# Antibody Fv variants against a YCII-related domain protein

The target is a YCII-related domain protein from unclassified Syntrophaceae.

Target sequence: MVIITSRYTKPLEVIDSLLAEHRAFLAEHYRQSKFIVSGPQNPRVGGAILATVGIDEAREIMKKDPFTVHGAAEYSFIEFTPGSHDPRFACFLK

Starting Fv, numbered sequentially along each chain: VH: EVQLLESGGGLEQPGGSLRLSCVVSGFTVSSYEMNWVRQAPGKGLEWVAIIGDNGDRKYHADSVKGRFTISRDDSKNTLFLQMNNLRAEDTAVYYCTTRPDLSSSDGEDFWGQGTLVTVSS VL: DIVMTQSPLSLPVSPGEPASISCRSTQSLLKAELNLVDWYLQKPGQSPQLLIYLNSKRASGVPDRFSGSGSGTYFTLKISRVEAEDFGVYYCVQALLQEMTFGQGTKLEIK

Computed backbone of the complex, before any changes:
């Protein structure tokens, strides 16, 4: 399981202009069950994604993100093994 | 040129087995999620199974679960559908197809011409 | 389980007339501000082909007389002026989950 975080390297106006394409990228990876949840950080300096895939696959996936393609964000990856979880989360751990 | 060629269809008896093949050219079978979709004579489209681009994620429709198995052989660039314990209701044209990538700017999918499976006594 | 229900199931239309096909889902297809529905056309004697994806984006080579709209659980495919090559069966498909859930199909046929 991978935590993916980003830092925006362009102004929010540029980020906002890419949101529609970025949301299509997210929707594809939700449909494939590769992403669990995503959203902007608070304060809005970047975003976060929780992914079901391993770190090498996560790195390859994020190369296709419109923010990456347009040089608007940089990503960091933390791979971890789920040790325990709320019972309602079990459907994501298969 | 992209091409998907289904084969392995034919006439079979209830309880019998068939193995469908889909040979892919013009792209690598592991580049897309791949589906089997069927169409009974005079009926609409019915999804049968999907295999993820990494090959680990396989899903089957409830109507075929436990009887059919989707698989692929990357070295032969070929998608398969193993069909066991066939029933009359499985009579259909079987298409192999790609699942469209929602993030793609081109909006393109590929379908084979289909192979007919007939299950009758 | 998501069920996709199309209306009408048969739509007689003369060439040059507009056409409108509706699709309802039993669950909202709105996710991350996107409506996750696709449309396919199967012409007589042919394999299906992608027509519209993400509710409103035309697939490669699809003319601009085709448009998709709607939100949540209700979606519409419109053809502004039906051409001879547009006759066939139209399917809506949910794009939220991994399976392809097809509607029953709407046969667009010569009036």
């Amino acid at each position: 399981m991978v935590i993916i975080t980003s830092r925006y390297t362009k102004p929010l106006e540029v980020i906002d202009s890419l949101l529609a394409e970025h949301r299509a990228f997210l929707a594809e990876h939700y449909r494939q069950s590769k992403f669990i949840v995503s959203g902007p950080q608070n304060p809005r300096v970047g975003g976060a994604i929780l992914a079901t895939v391993g770190i090498d696959e996560a790195r390859e996936i994020m190369k296709k993100d419109p923010f990456t393609v347009h040089g608007a964000a940089e990503y960091s990856f933390i791979e971890f093994t789920p040790g325990s979880h709320d019972p309602r989360f079990a459907c994501f751990l298969k | 040129e992209v091409q998907l060629l289904e084969s392995g269809g034919g006439l079979e008896q209830p309880g019998g087995s068939l193995r469908l093949s889909c040979v892919v050219s013009g792209f690598t079978v592991s580049s897309y999620e791949m589906n089997w979709v069927r169409q009974a004579p005079g009926k609409g489209l019915e999804w049968v199974a999907i295999i993820g681009d990494n090959g680990d994620r396989k899903y089957h429709a409830d109507s075929v679960k436990g009887r059919f198995t989707i698989s692929r052989d990357d070295s032969k660039n070929t998608l398969f559908l193993q069909m066991n314990n066939l029933r009359a209701e499985d009579t259909a044209v079987y298409y192999c197809t790609t699942r469209p990538d929602l993030s793609s700017s081109d909006g393109e999918d590929f379908w084979g011409q289909g192979t007919l499976v007939t299950v009758s006594s | 389980d998501i069920v996709m229900t199309q209306s009408p199931l048969s739509l007689p239309v003369s060439p040059g007339e507009p056409a409108s096909i509706s699709c309802r889902s039993t669950q909202s297809l709105l996710k991350a501000e996107l409506n996750l529905v696709d449309w396919y056309l199967q012409k007589p004697g042919q394999s299906p082909q992608l027509l519209i994806y993400l509710n409103s984006k035309r697939a490669s080579g699809v003319p601009d007389r085709f448009s998709g709209s709607g939100s949540g659980t209700y979606f519409t495919l419109k053809i502004s002026r039906v051409e001879a090559e547009d006759f066939g069966v139209y399917y809506c498909v949910q794009a939220l989950l991994q399976e392809m859930t097809f509607g029953q199909g709407t046969k667009l046929e010569i009036k």

Every structure here is predicted, and the binding outcomes come from scoring those models rather than from measurement.

## CDR-L3 and the heavy-chain loops

The first variant carries Leu97→Arg and Gln98→Arg in CDR-L3 of the light chain (LC), and predicted binding is stronger. LC Gln98 hydrogen-bonds to target Ser33, whereas the longer arginine lies against target Gln32 and bonds to its backbone. LC 97 only grazes target Arg31 with either side chain. Arg31 also trades a salt bridge with heavy-chain (HC) Glu33 for contact with HC Leu102 and a bond to the LC Ala95 backbone. Both replacements enter the parent sequence, the best design so far.

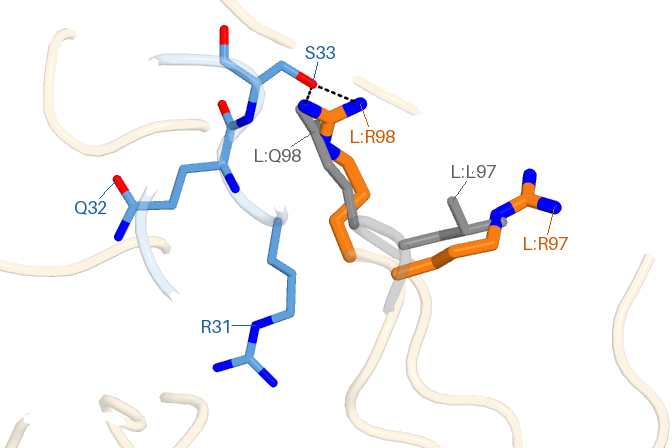
LC Gln98→Arg and Leu97→Arg beside target Arg31, Gln32 and Ser33, with old side chains gray, new ones orange and target residues blue. In every panel, a dashed line is a polar contact in that particular model; only those that persist from model to model count as bonds in the text.

With HC Asp53→Val in CDR-H2 and HC Ser103→Gly in CDR-H3, predicted binding is much weaker. The model cannot place this variant reliably, so any explanation rests on the old contacts. Valine cannot replace the aspartate's salt bridge to target Lys34, and glycine removes a side chain that touches target Phe25.

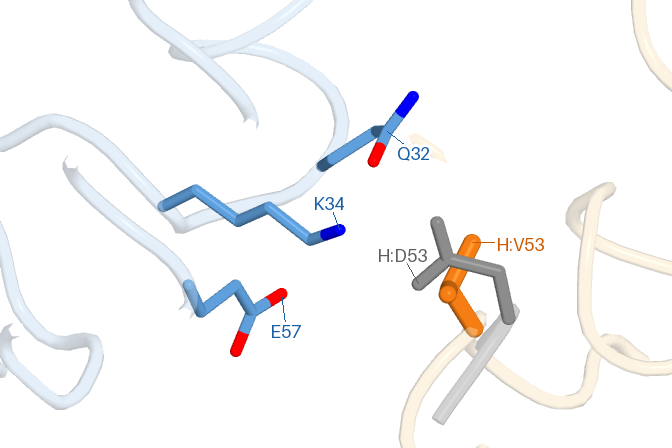
HC Asp53→Val laid onto the parent pose, near target Gln32, Lys34 and Glu57.

HC Asp101→Trp with HC Leu102→Asn scores far below the parent sequence. Again the pose is uncertain. In the parent, HC Asp101 touches target Glu28, and HC Leu102 covers target Ala27, Glu28 and Arg31. Tryptophan may crowd this stretch of helix, while asparagine offers less nonpolar surface.

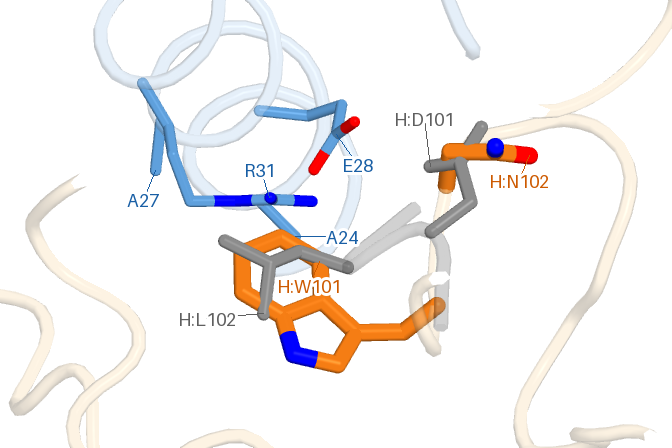
HC Asp101→Trp and Leu102→Asn with target Ala24, Ala27, Glu28 and Arg31.

## CDR-L1 and the target helix

The predicted effect of HC Asn54→Thr, LC Ala32→Gly and LC Leu34→Arg is strongly negative. No dependable pose emerges. HC Asn54 is peripheral, but both LC residues originally rest against target Arg23, and LC Leu34 also meets target Ala24. Glycine removes packing surface, and the new arginine could repel Arg23.

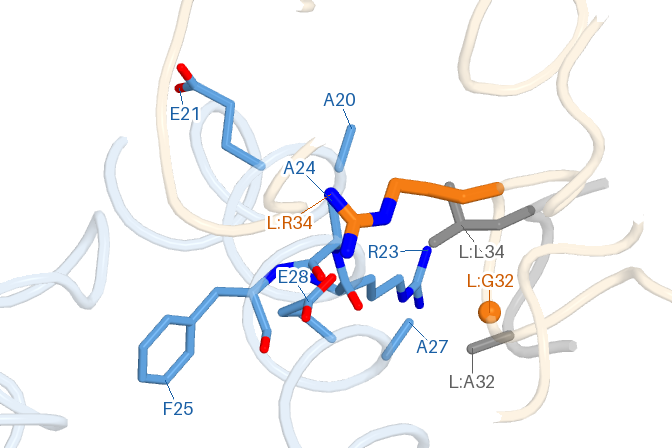
LC Ala32→Gly and Leu34→Arg laid onto the parent pose, near target Arg23, Ala24 and Ala27.

A variant with HC Asp53→Thr, HC Gly55→Ala and LC Ala32→Leu scores above the parent sequence. Where alanine reaches only target Arg23, LC Leu32 spans Arg23, Leu26, Ala27 and Tyr30, a largely nonpolar helix face. HC Thr53 holds target Lys34 through a hydrogen bond instead of a salt bridge, and removes a negative charge near target Glu57. HC 55 makes no lasting contact. Either the packing or the charge relief could contribute, and all three replacements carry forward.

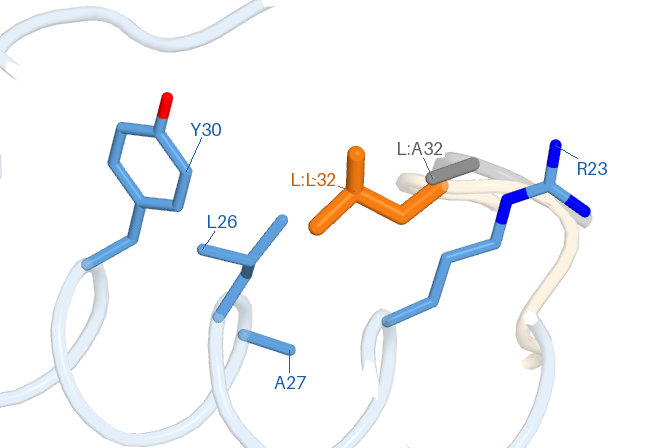
LC Ala32→Leu with target Arg23, Leu26, Ala27 and Tyr30.

For HC Asp109→Asn with LC Lys31→Phe, the predicted effect is positive. The lysine touches only target Tyr30, while the phenylalanine ring covers Ala27 too, plausibly extending the nonpolar patch beside LC Leu32. HC 109 stays out of steady contact, so any contribution is probably indirect. Both join the parent sequence.

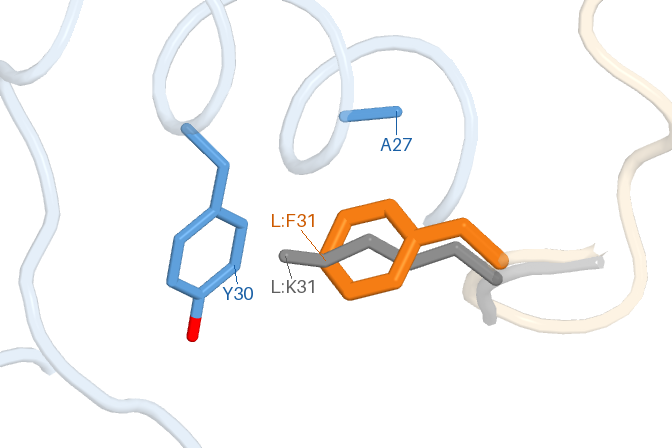
LC Lys31→Phe with target Ala27 and Tyr30.

HC Arg99→Thr, LC Leu32→Ala and LC Arg98→Gln together are far inferior by the score. LC Ala32 retreats to target Arg23 alone, and LC Gln98 lacks the arginine's hydrogen bonds to target Gln32 and Ser33. HC Thr99 removes a like-charge pairing with target Arg31 but also most of the contact there. The interface thins in three places at once.

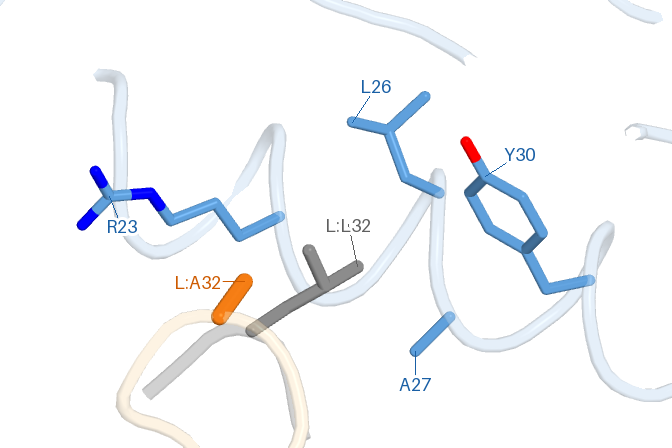
LC Leu32→Ala with target Arg23, Leu26, Ala27 and Tyr30.

The LC replacements Phe31→Trp, Leu32→Val and Arg98→Lys make predicted binding much weaker. Tryptophan spreads across target Arg23, Leu26, Ala27 and Tyr30, while the shorter valine keeps only Arg23. Lysine bonds to the target Arg31 backbone instead of Gln32 and Ser33, and HC Arg57 loses its bond to the Ser33 backbone. Keeping the charge at LC 98 does not preserve these contacts.

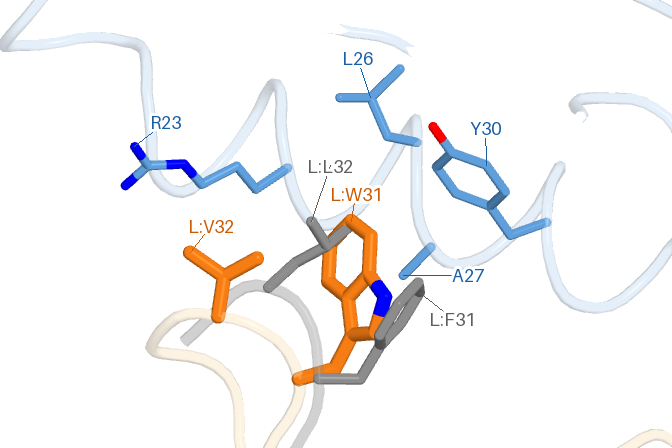
LC Phe31→Trp and Leu32→Val with target Arg23, Leu26, Ala27 and Tyr30.

## CDR-H3 and its neighbors

HC Leu102→Glu, paired with LC Leu54→Phe in CDR-L2, scores far below the parent sequence. The glutamate leaves target Ala27, Glu28 and Arg31 and touches only Ala24, perhaps repelled by Glu28. Arg31 regains its salt bridge with HC Glu33 but loses its bonds to the HC Pro100 and LC Ala95 backbones. Closer contact between LC Phe54 and target Ala24 does not compensate.

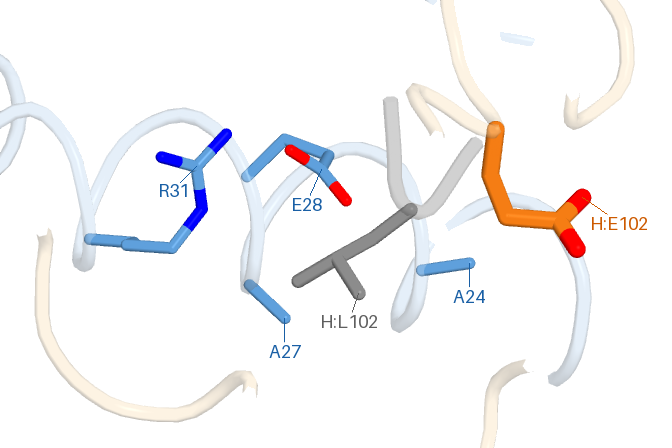
HC Leu102→Glu with target Ala24, Ala27, Glu28 and Arg31.

When HC Leu102→Glu comes with LC Arg97→Tyr instead, the predicted effect is negative. The HC 102 backbone keeps its bond to target Glu28, which may explain the smaller drop, but the leucine's packing is gone. Target Arg31 switches partners as in the previous variant, and LC Tyr97 remains marginal.

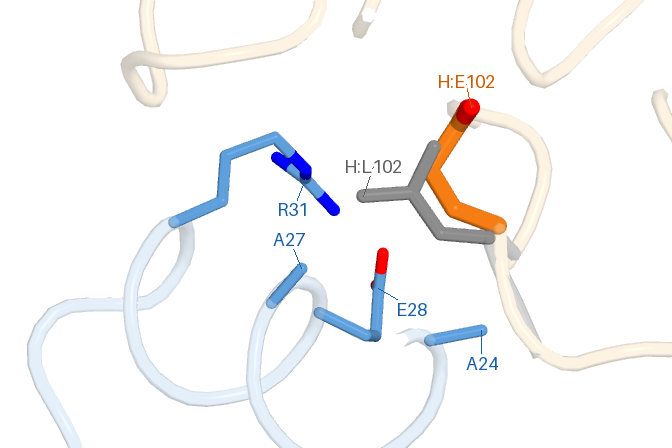
HC Leu102→Glu, from the variant with LC Tyr97, beside target Ala24, Ala27, Glu28 and Arg31.

Predicted binding is much weaker with HC Glu33→Asn, HC Leu102→Arg and LC Arg98→Leu. HC Asn33, in CDR-H1, turns a like-charge pairing with target Glu28 into a hydrogen bond. However, HC Arg102 gives up the leucine's contacts and brings positive charge near target Arg31. LC Leu98 touches Arg31, but its side chain cannot bond to target Gln32 or Ser33.

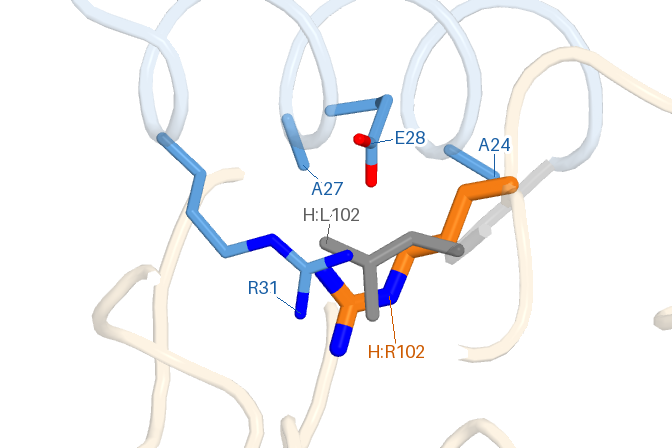
HC Leu102→Arg with target Ala24, Ala27, Glu28 and Arg31.

The combination of HC Leu102→Ile, LC Phe31→Tyr and LC Leu34→Gln is far inferior by the score. Both LC positions keep their partners, although the side chains are more polar. Isoleucine holds target Glu28 but loses Ala27 and Arg31, and Arg31 again exchanges its backbone partners for HC Glu33. Branching nearer the backbone may fit this site poorly.

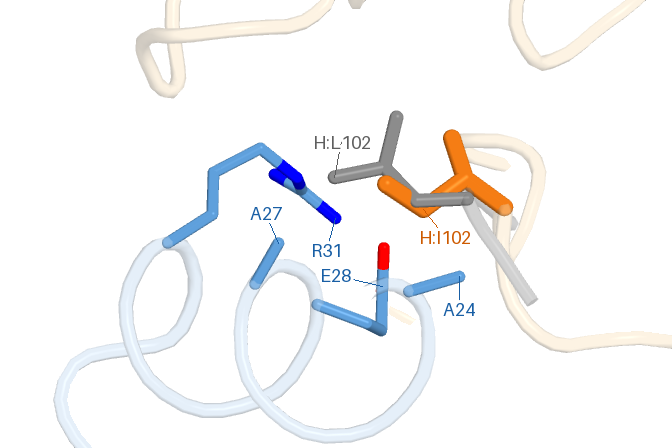
HC Leu102→Ile with target Ala24, Ala27, Glu28 and Arg31.

HC Leu102→Ile with LC Leu32→Ala and LC Arg97→Leu has a strongly negative predicted effect. Isoleucine again keeps only target Glu28, and LC Ala32 only target Arg23, so two nonpolar contacts shrink together. LC 97 stays at the fringe, and the HC Pro100 backbone loses target Arg31.

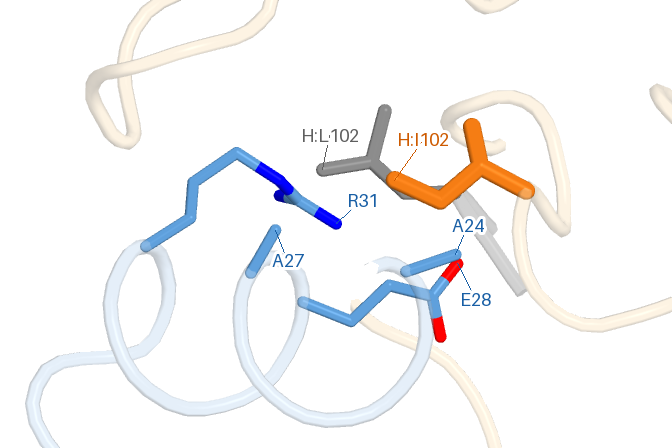
HC Leu102→Ile, from the variant with LC Ala32, beside target Ala24, Ala27, Glu28 and Arg31.

The variant carrying HC Ser103→Leu, LC Leu34→Pro and LC Leu96→Arg scores far below the parent sequence. HC Leu103 adds target Lys64 to its Phe25 contact, but proline loses target Ala24 and may distort CDR-L1. LC 96 hardly reaches target Arg31 before or after. CDR-H3 also loosens, with HC Pro100 losing Arg31 and HC Asp101 leaving target Glu28.

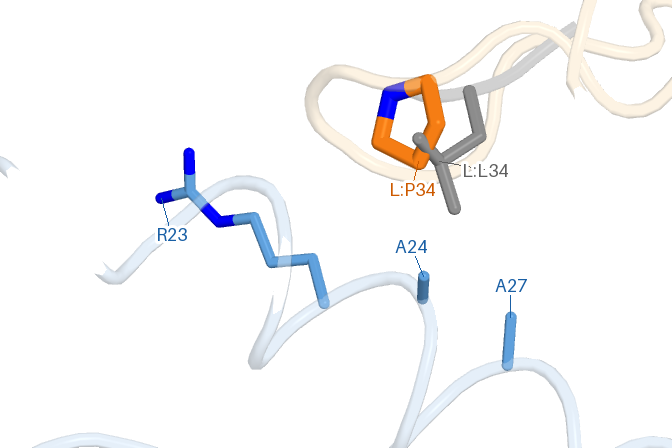
LC Leu34→Pro with target Arg23, Ala24 and Ala27.

## Around target Tyr30 and Arg31

With HC Asn109→Asp and LC Phe31→Gln, predicted binding is weaker. Glutamine merely brushes target Ala27 and Tyr30, which the ring covers. HC 109 still has no steady contact, so lost aromatic packing is the likelier cause, although the replacements are not separated.

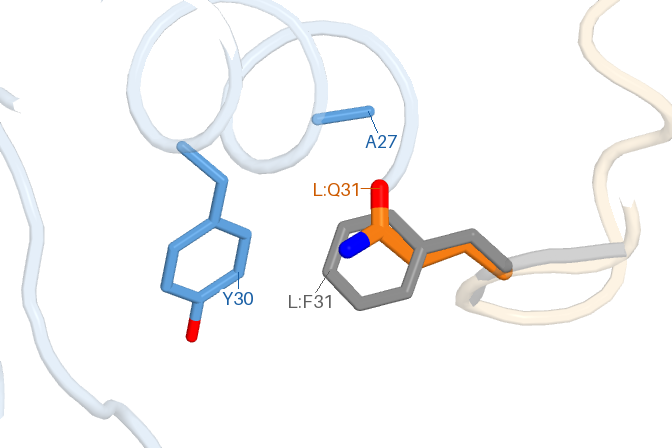
LC Phe31→Gln with target Ala27 and Tyr30.

HC Arg99→Glu with LC Arg98→Gln is far inferior by the score. The glutamate converts a like-charge pairing with target Arg31 into a salt bridge. Meanwhile, LC Gln98 shifts from target Gln32 and Ser33 to Arg31, HC Arg57 loses its Ser33 backbone bond, and CDR-H3 loses packing at target Ala27 and Glu28. One attractive charge pair apparently cannot offset these losses.

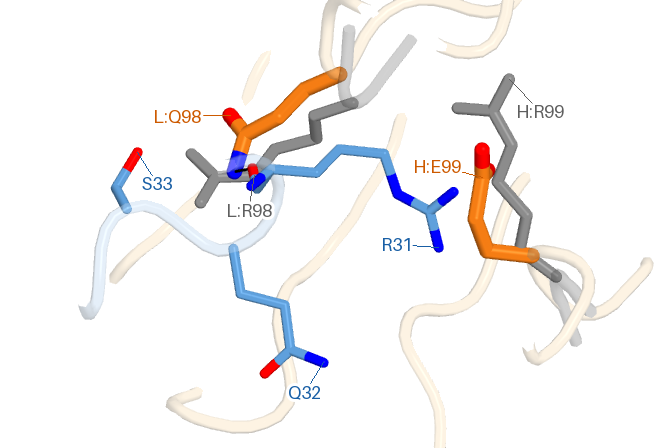
LC Arg98→Gln and HC Arg99→Glu with target Arg31, Gln32 and Ser33.

## What the target wants from a binder

The best design combines HC Thr53, Ala55 and Asn109 with LC Phe31, Leu32, Arg97 and Arg98. It scores far above the starting Fv, and its interface is predicted with confidence.

Final sequence: VH: EVQLLESGGGLEQPGGSLRLSCVVSGFTVSSYEMNWVRQAPGKGLEWVAIIGTNADRKYHADSVKGRFTISRDDSKNTLFLQMNNLRAEDTAVYYCTTRPDLSSSDGENFWGQGTLVTVSS VL: DIVMTQSPLSLPVSPGEPASISCRSTQSLLFLELNLVDWYLQKPGQSPQLLIYLNSKRASGVPDRFSGSGSGTYFTLKISRVEAEDFGVYYCVQALRREMTFGQGTKLEIK

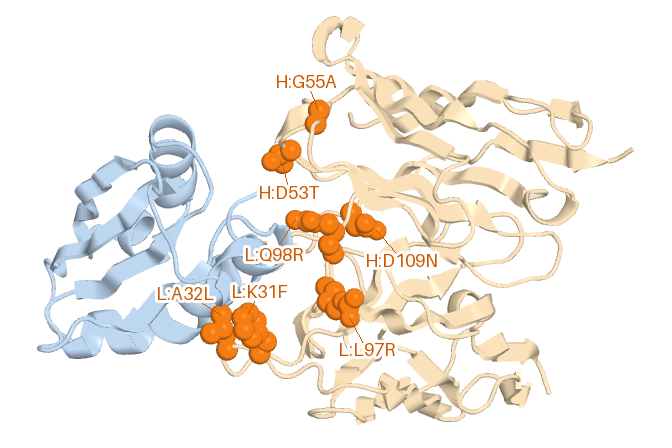
The final complex, with the target pale blue, the binder pale orange and side chains that differ from the start as orange spheres.

Every variant changes several residues, so preferences at single positions are inferences. The predictions favor nonpolar coverage of the target helix from Arg23 to Arg31, using an aromatic ring at LC 31 and leucines at LC 32, LC 34 and HC 102. LC Glu33 adds a salt bridge to target Arg23.

Toward the helix end and the following loop, they favor hydrogen bonding. LC Arg98 and HC Arg57 engage target Gln32 and Ser33, HC Thr53 meets target Lys34, and the HC Pro100 and LC Ala95 backbones hold target Arg31.

They disfavor smaller side chains at LC 32, replacing LC Arg98 even with lysine, and replacing HC Leu102 even with isoleucine. Charge matching alone is a poor guide here, since the best design tolerates like charges near target Glu28 and Arg31, while every variant that gains a salt bridge to Arg31 loses other contacts and scores lower.